How can a helical binder satisfy a surface that mixes aromatic rings, positive charges and loop backbone? Rings need cover, while polar groups need partners to replace the water they lose. That is the problem posed by this site on zinc finger CCCH domain-containing protein 13 from Arabidopsis thaliana.

Target sequence: MSEEKFPERPGEPECSYYLRTGNCYLKQNCKYHHPKNITPSEPQCTLNDKGLPLRPGQAICPHYSRFGICRSGPTCKFDHFT

Starting minibinder: SMFMEALRILRELARNMPSPYMAIEIRNVAAQFRWMRDHLTYKNMAYVLRELLRKIRRENPNLPRRVRRIIRRLRRLVRRLEN

In silico complex, binder last:
């Protein structure tokens, strides 16, 4: 089932936070336009299925790479790609 | 202002939240509020905060008393934002 996360409102001003991060907590209550297929300038951190940050371009978390756990948790500066 | 009060409560809540994943989400909400401040209505702030509170309750059923007090302060602010 396809879920539309953010409202598309052609003709309305674009949501600047969404363009910046790829996210908008206002969801359907946001009056601004959220175009598909944007490239966010400062992507909001995505979490993997263990709840750890995915940070493309950063080194893989050393502890996570070796043991599958991360001592810093969701604030860790490293990537947690599997 | 109620906007600055929201940011202060969110910061305190994130700092005291036992779940690190929930703390990140709280900080992300605060980040959107700061970014959009001139474009947020009080009703939109209240909506986001109620959704956040619902998620906290669902995912963290047994929070320490200190954290529950912060949540109560946030809930009172939400009611003020809705008025």
């Amino acid at each position: 089932m396809s879920e539309e996360k953010f409202p598309e409102r052609p003709g309305e001003p674009e949501c600047s936070y969404y363009l910046r991060t790829g996210n908008c907590y206002l969801k359907q209550n946001c009056k601004y336009h959220h175009p598909k297929n944007i490239t966010p300038s400062e992507p909001q951190c995505t979490l993997n299925d263990k709840g750890l940050p995915l940070r493309p371009g950063q080194a893989i978390c050393p502890h996570y790479s070796r043991f599958g756990i991360c001592r810093s948790g969701p604030t860790c500066k490293f990537d947690h790609f599997t | 202002s109620m906007f600055m009060e929201a940011l202060r409560i969110l910061r305190e809540l994130a700092r005291n939240m036992p779940s690190p994943y929930m703390a990140i989400e709280i900080r992300n909400v605060a980040a959107q509020f700061r970014w959009m401040r001139d474009h947020l209505t009080y009703k939109n702030m209240a909506y986001v905060l109620r959704e956040l509170l619902r998620k906290i309750r669902r995912e963290n059923p047994n929070l320490p008393r200190r954290v529950r007090r912060i949540i109560r302060r946030l809930r009172r602010l939400v009611r003020r934002l809705e008025n």

All structures and binding outcomes here are computed; none is measured. Each mutant is made from and compared with the reference, the best design so far.

What does E25Y, in the binder's second helix, do?

Result: Predicted affinity probably decreases, and the start remains the reference. Both glutamate and tyrosine lie against target Y25. Elsewhere, binder Y21 gains a hydrogen bond to target D79, while binder H39 stops resting on target Y32. These mixed changes offer no clear explanation.

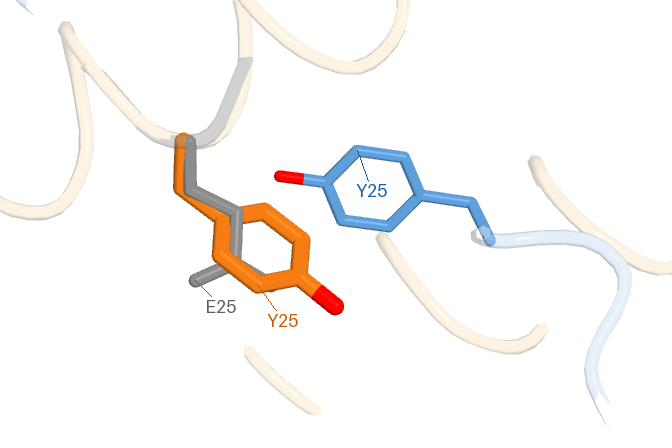
E25Y beside target Y25, with the old binder overlaid on the new pose, the old side chain gray, the new orange and target residues blue. Only one of the repeated predictions is pictured each time, with dashes for its possible hydrogen bonds; the discussion ignores those that don't recur across predictions.

How does the binder respond to the charges introduced by W35E/H39R/N44E?

Result: Computed binding goes up, making this mutant the reference. In helix 2, E35 keeps tryptophan's hydrogen bond to target S16 and turns its contact with target R20 into a salt bridge. Loop residue R39 stays against target Y32, as histidine did, and adds a hydrogen bond to target S16. In helix 3, E44 retains contact with target L26 and gains a salt bridge to target K31. Charge pairing plausibly helps, though this mutant cannot apportion credit.

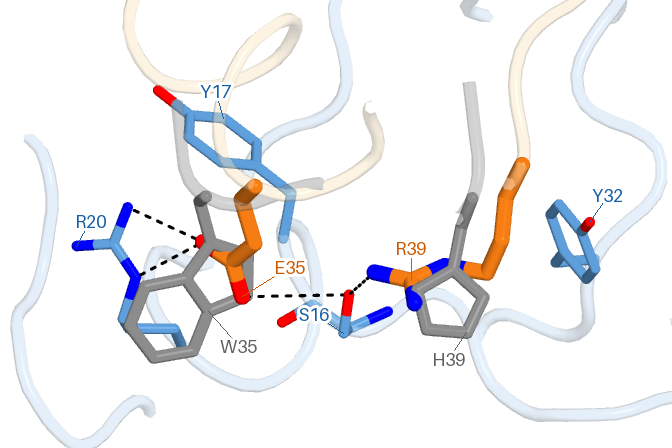
W35E and H39R with target S16, Y17, R20 and Y32.

What follows when Y21H puts a smaller ring in helix 2?

Result: Predicted affinity increases slightly, and the edit is kept. Tyrosine touched target T46 through D49 and L54, and hydrogen-bonded to the L47 backbone. Histidine meets target L54, P56 and F81 and hydrogen-bonds to D79. Its partners vary in later models, so that bond is an uncertain explanation.

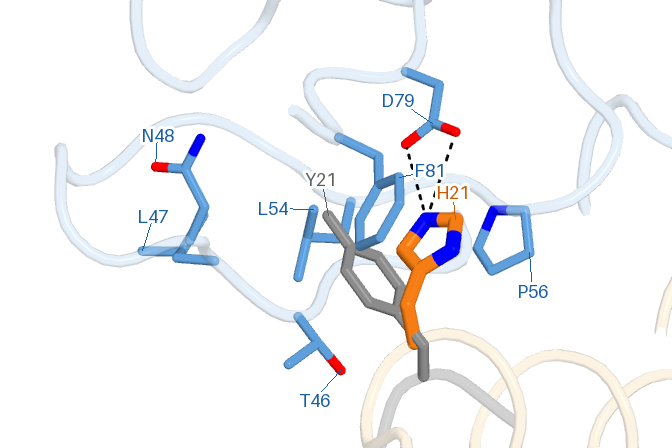
Y21H among target T46, L47, N48, L54, P56, D79 and F81.

How does H21K/E25V/V29I, all in helix 2, compare?

Result: Computed binding is about level, so the reference stays. K21 gives up histidine's contacts and only grazes target L47, N48 and G51. V25 loses target P56 and scarcely reaches target Y25, while I29 preserves valine's contact with that ring. New contacts, including binder L40 with target L26, may offset the losses.

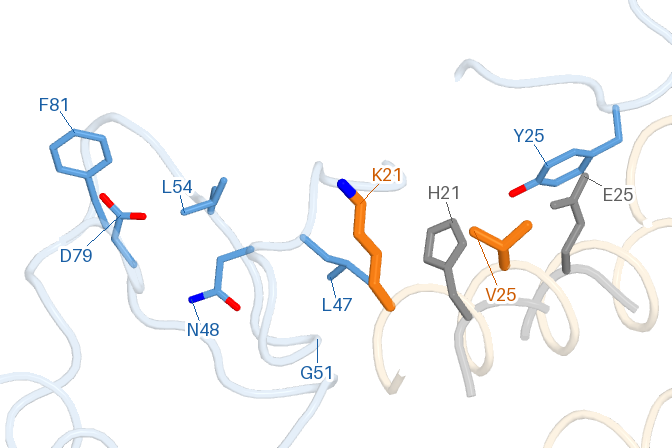
H21K and E25V with target Y25, L47, N48, G51, L54, D79 and F81.

What happens when E44Q removes a charge from helix 3?

Result: The edit is computed to be roughly neutral and is not kept. Glutamine still touches target L26, but trades the salt bridge with target K31 for a hydrogen bond to the target N29 backbone. The bridge thus appears replaceable.

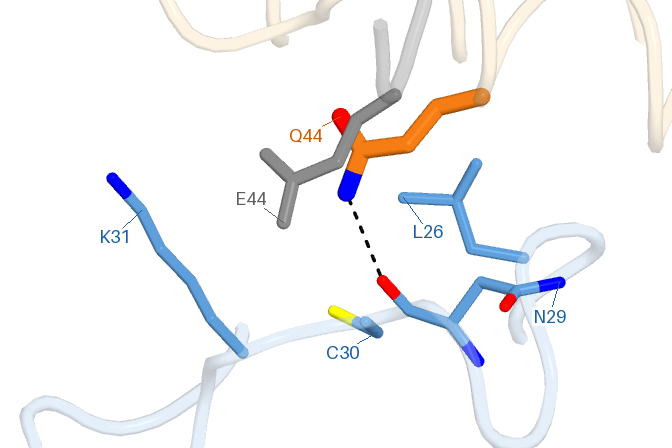
E44Q near target L26, N29, C30 and K31.

What does restoring the original loop residue with R39H do?

Result: Computed binding goes down, so R39 stays. Histidine still lies against target Y32, but its backbone hydrogen bond shifts from target Y32 to K31. Binder M36 loses target C15, and binder E35 no longer nestles against target S16. Arginine may seat this whole stretch better.

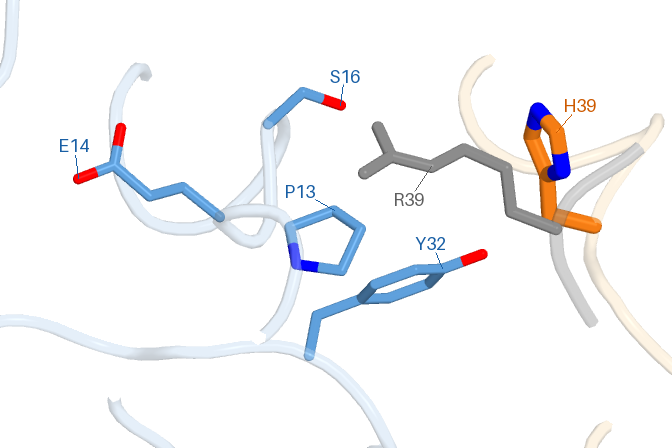
R39H with target P13, E14, S16 and Y32.

What is the combined effect of H21Y/E35I/R65E?

Result: Predicted affinity hardly changes, and the reference stands. Like histidine, Y21 contacts target P56 and F81 and hydrogen-bonds to D79. I35 covers target S16, Y17 and R20 without glutamate's salt bridge. Binder position 65, in helix 4, has no lasting target contact either way. The bridge may be dispensable, unless the other edits compensate.

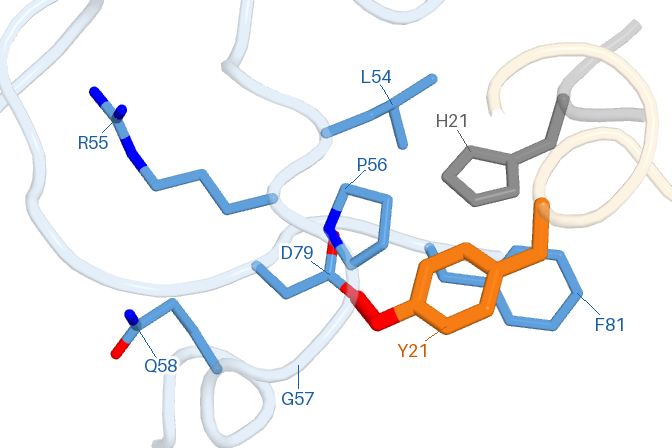
H21Y near target L54, P56, D79 and F81.

What comes of removing a binder loop side chain with D38G?

Result: The edit is computed to be slightly favorable and joins the reference. Neither residue holds a steady contact with the target, so contacts do not explain the gain. Glycine may ease the backbone turn beside binder R39.

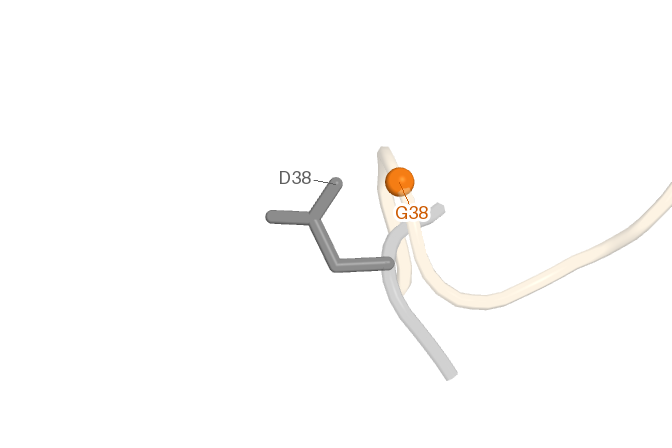
D38G, with no target residue near enough to draw.

How does a longer side chain in helix 2, V29M, fare?

Result: Predicted affinity decreases, and valine is retained. Both residues touch target Y25, but with methionine, binder Q32 loses its close fit against that ring, as does binder E35 against target S16. Since isoleucine was tolerated alongside other edits, a compact, branched side chain may leave its neighbors better placed.

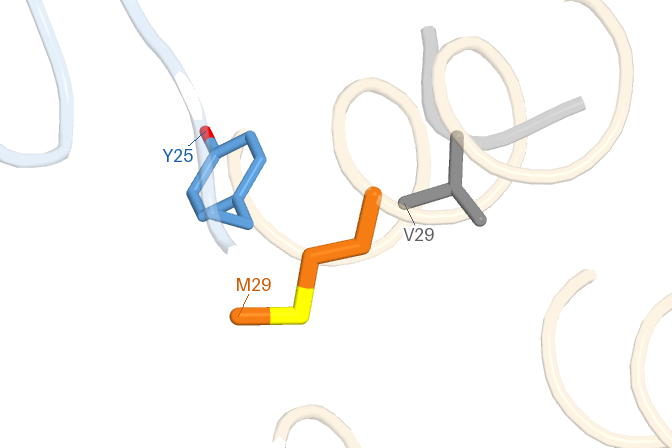
V29M beside target Y25.

What happens when N28G strips a side chain from helix 2?

Result: Computed binding holds about steady, and the reference keeps N28. Asparagine's contacts with target Y25 and Q44 vanish, but glycine's backbone still hydrogen-bonds to target Y17. The side chain seems to add little, although a shift of binder H21 toward target D79 could mask a cost.

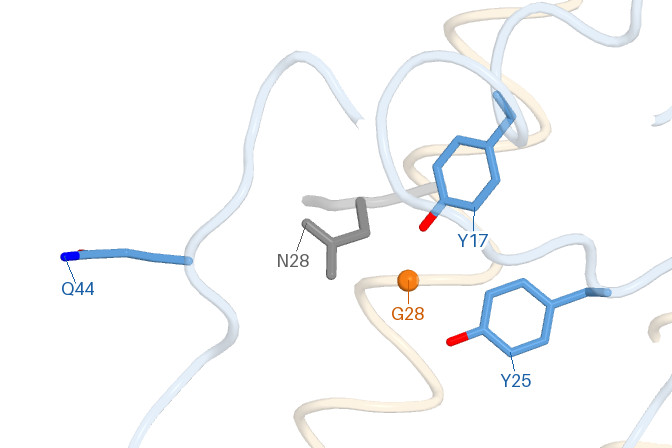
N28G with target Y17, Y25 and Q44.

How does E35W/R39K/L40I, spanning helix 2 and the following loop, perform?

Result: This mutant is computed to be unfavorable and is dropped. W35 keeps the hydrogen bond to target S16 but cannot form a salt bridge with target R20. K39 retains a backbone hydrogen bond to target K31 but loses arginine's links to target S16 and Y32. I40, like leucine, only brushes target L26. The losses at position 39 are a plausible cause, given R39H, but are not isolated here.

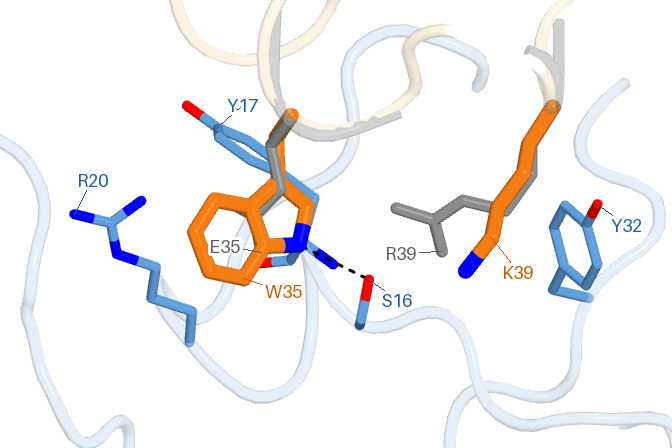
E35W and R39K with target S16, Y17, R20 and Y32, the old binder overlaid on the new pose.

What does exchanging an amide for hydrocarbon, Q32I, do in helix 2?

Result: Computed binding goes down sharply, so Q32 stays. Glutamine lay against target Y17, C24 and Y25 and hydrogen-bonded to the Y25 backbone. The mutant cannot be placed reliably on the target. Isoleucine's side chain cannot make that bond, and its branched shape may also fit poorly.

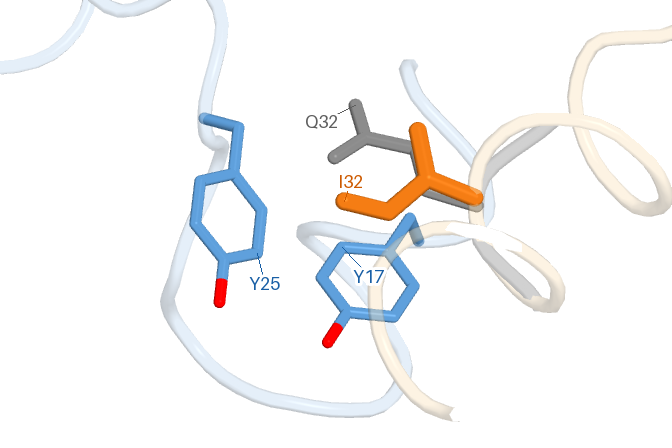
Q32I with target Y17 and Y25, the old binder overlaid on the new pose.

What is the effect of removing a helix 2 ring with H21T?

Result: Predicted affinity is essentially unchanged, and H21 remains. In this reference histidine rests against target L47, whereas threonine only skims target T46 and L47. Binder P20 picks up target D49. Position 21 appears tolerant.

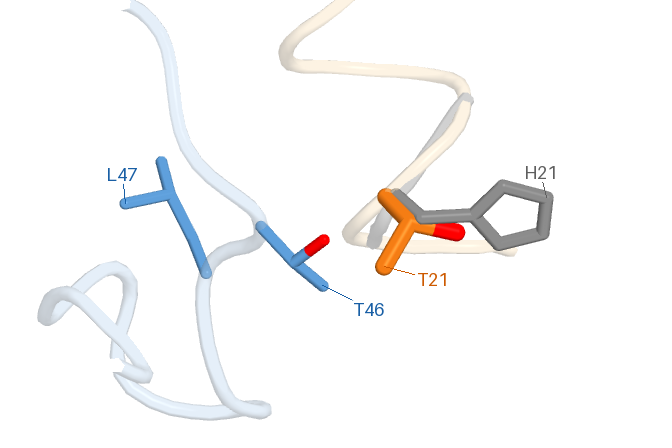
H21T near target T46 and L47, the old binder overlaid on the new pose.

How does R39F/L40Q/V48W, in the loop and helix 3, turn out?

Result: The combination is computed to be strongly unfavorable and is discarded. No trustworthy bound arrangement emerges. Previously, R39 hydrogen-bonded to target S16, K31 and Y32, L40 grazed target L26, and V48 sat against target Y25 and L26. Lost polar bonding or crowding by tryptophan could each be responsible.

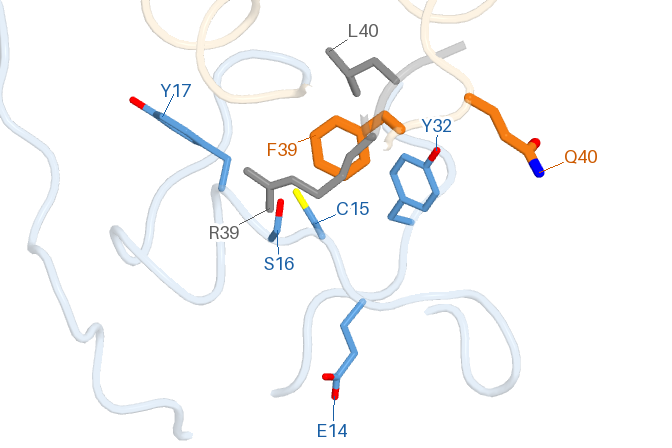
R39F and L40Q with target E14, C15, S16, Y17 and Y32, the old binder overlaid on the new pose.

What does H21S/I24Y/V48W do across helices 2 and 3?

Result: Predicted affinity decreases steeply, leaving the reference in place. Before, H21 touched target L47, I24 just reached target P74, and V48 met target Y25 and L26; the new placement is too uncertain to read. Both mutants containing V48W fare badly, suggesting that tryptophan is too bulky there, but neither tests it alone.

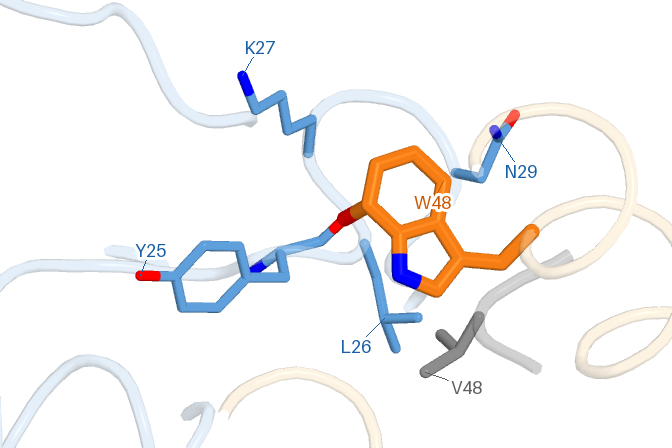
V48W with target Y25, L26, K27 and N29.

What follows from E25N/N28G/L40I, in helix 2 and the loop?

Result: Computed binding probably goes down, and the edits are not adopted. N25 replaces glutamate's close contact with target Y25 by a hydrogen bond and reaches target P56. G28 again keeps only its backbone bond to target Y17, and position 40 stays marginal. Binder M36 loses target C15, and binder R39 its bond to target S16. Uncovering target Y25 from both positions 25 and 28 may cost more than N28G alone.

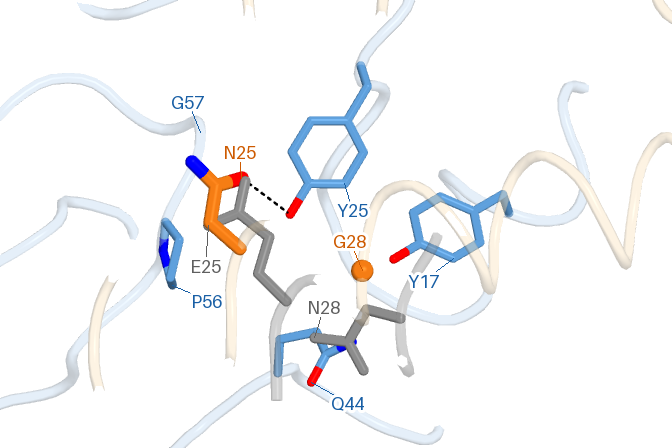
N28G and E25N with target Y17, Y25, Q44, P56 and G57.

The best design overall carries Y21H/W35E/D38G/H39R/N44E. Its predicted affinity is far above that of the start, and its interface is modelled with moderate confidence.

Final sequence: SMFMEALRILRELARNMPSPHMAIEIRNVAAQFREMRGRLTYKEMAYVLRELLRKIRRENPNLPRRVRRIIRRLRRLVRRLEN

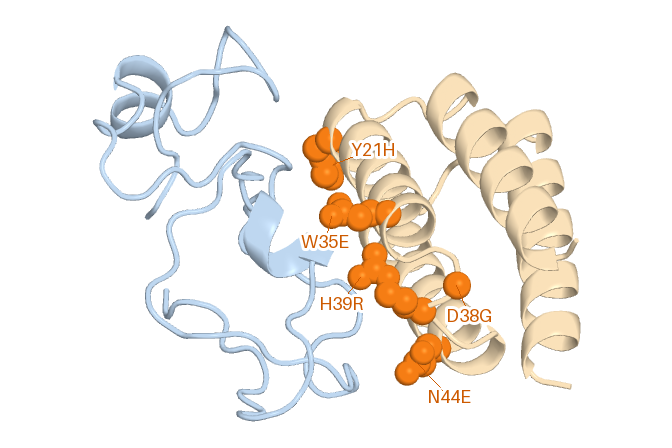
The final complex, with the target pale blue, the binder pale orange and side chains that differ from the start as orange spheres.

The predictions favor a binder that fits closely around target Y17, Y25 and L26 while satisfying nearby polar groups. They prefer glutamine at binder position 32, bonded to the target Y25 backbone, and arginine at 39, reaching target S16 and Y32. Compact hydrophobic side chains suit 29 and, less certainly, 48. Binder M36 and Y47 also line the interface but were never varied.

Glutamates at binder 35 and 44 pair with target R20 and K31, though neither salt bridge appears essential. Glycine at 38 and histidine at the tolerant position 21 bring slight predicted gains. The predictions argue against isoleucine at 32, histidine at 39 and methionine at 29 and, from combined edits only, against other replacements of binder R39 and tryptophan at 48.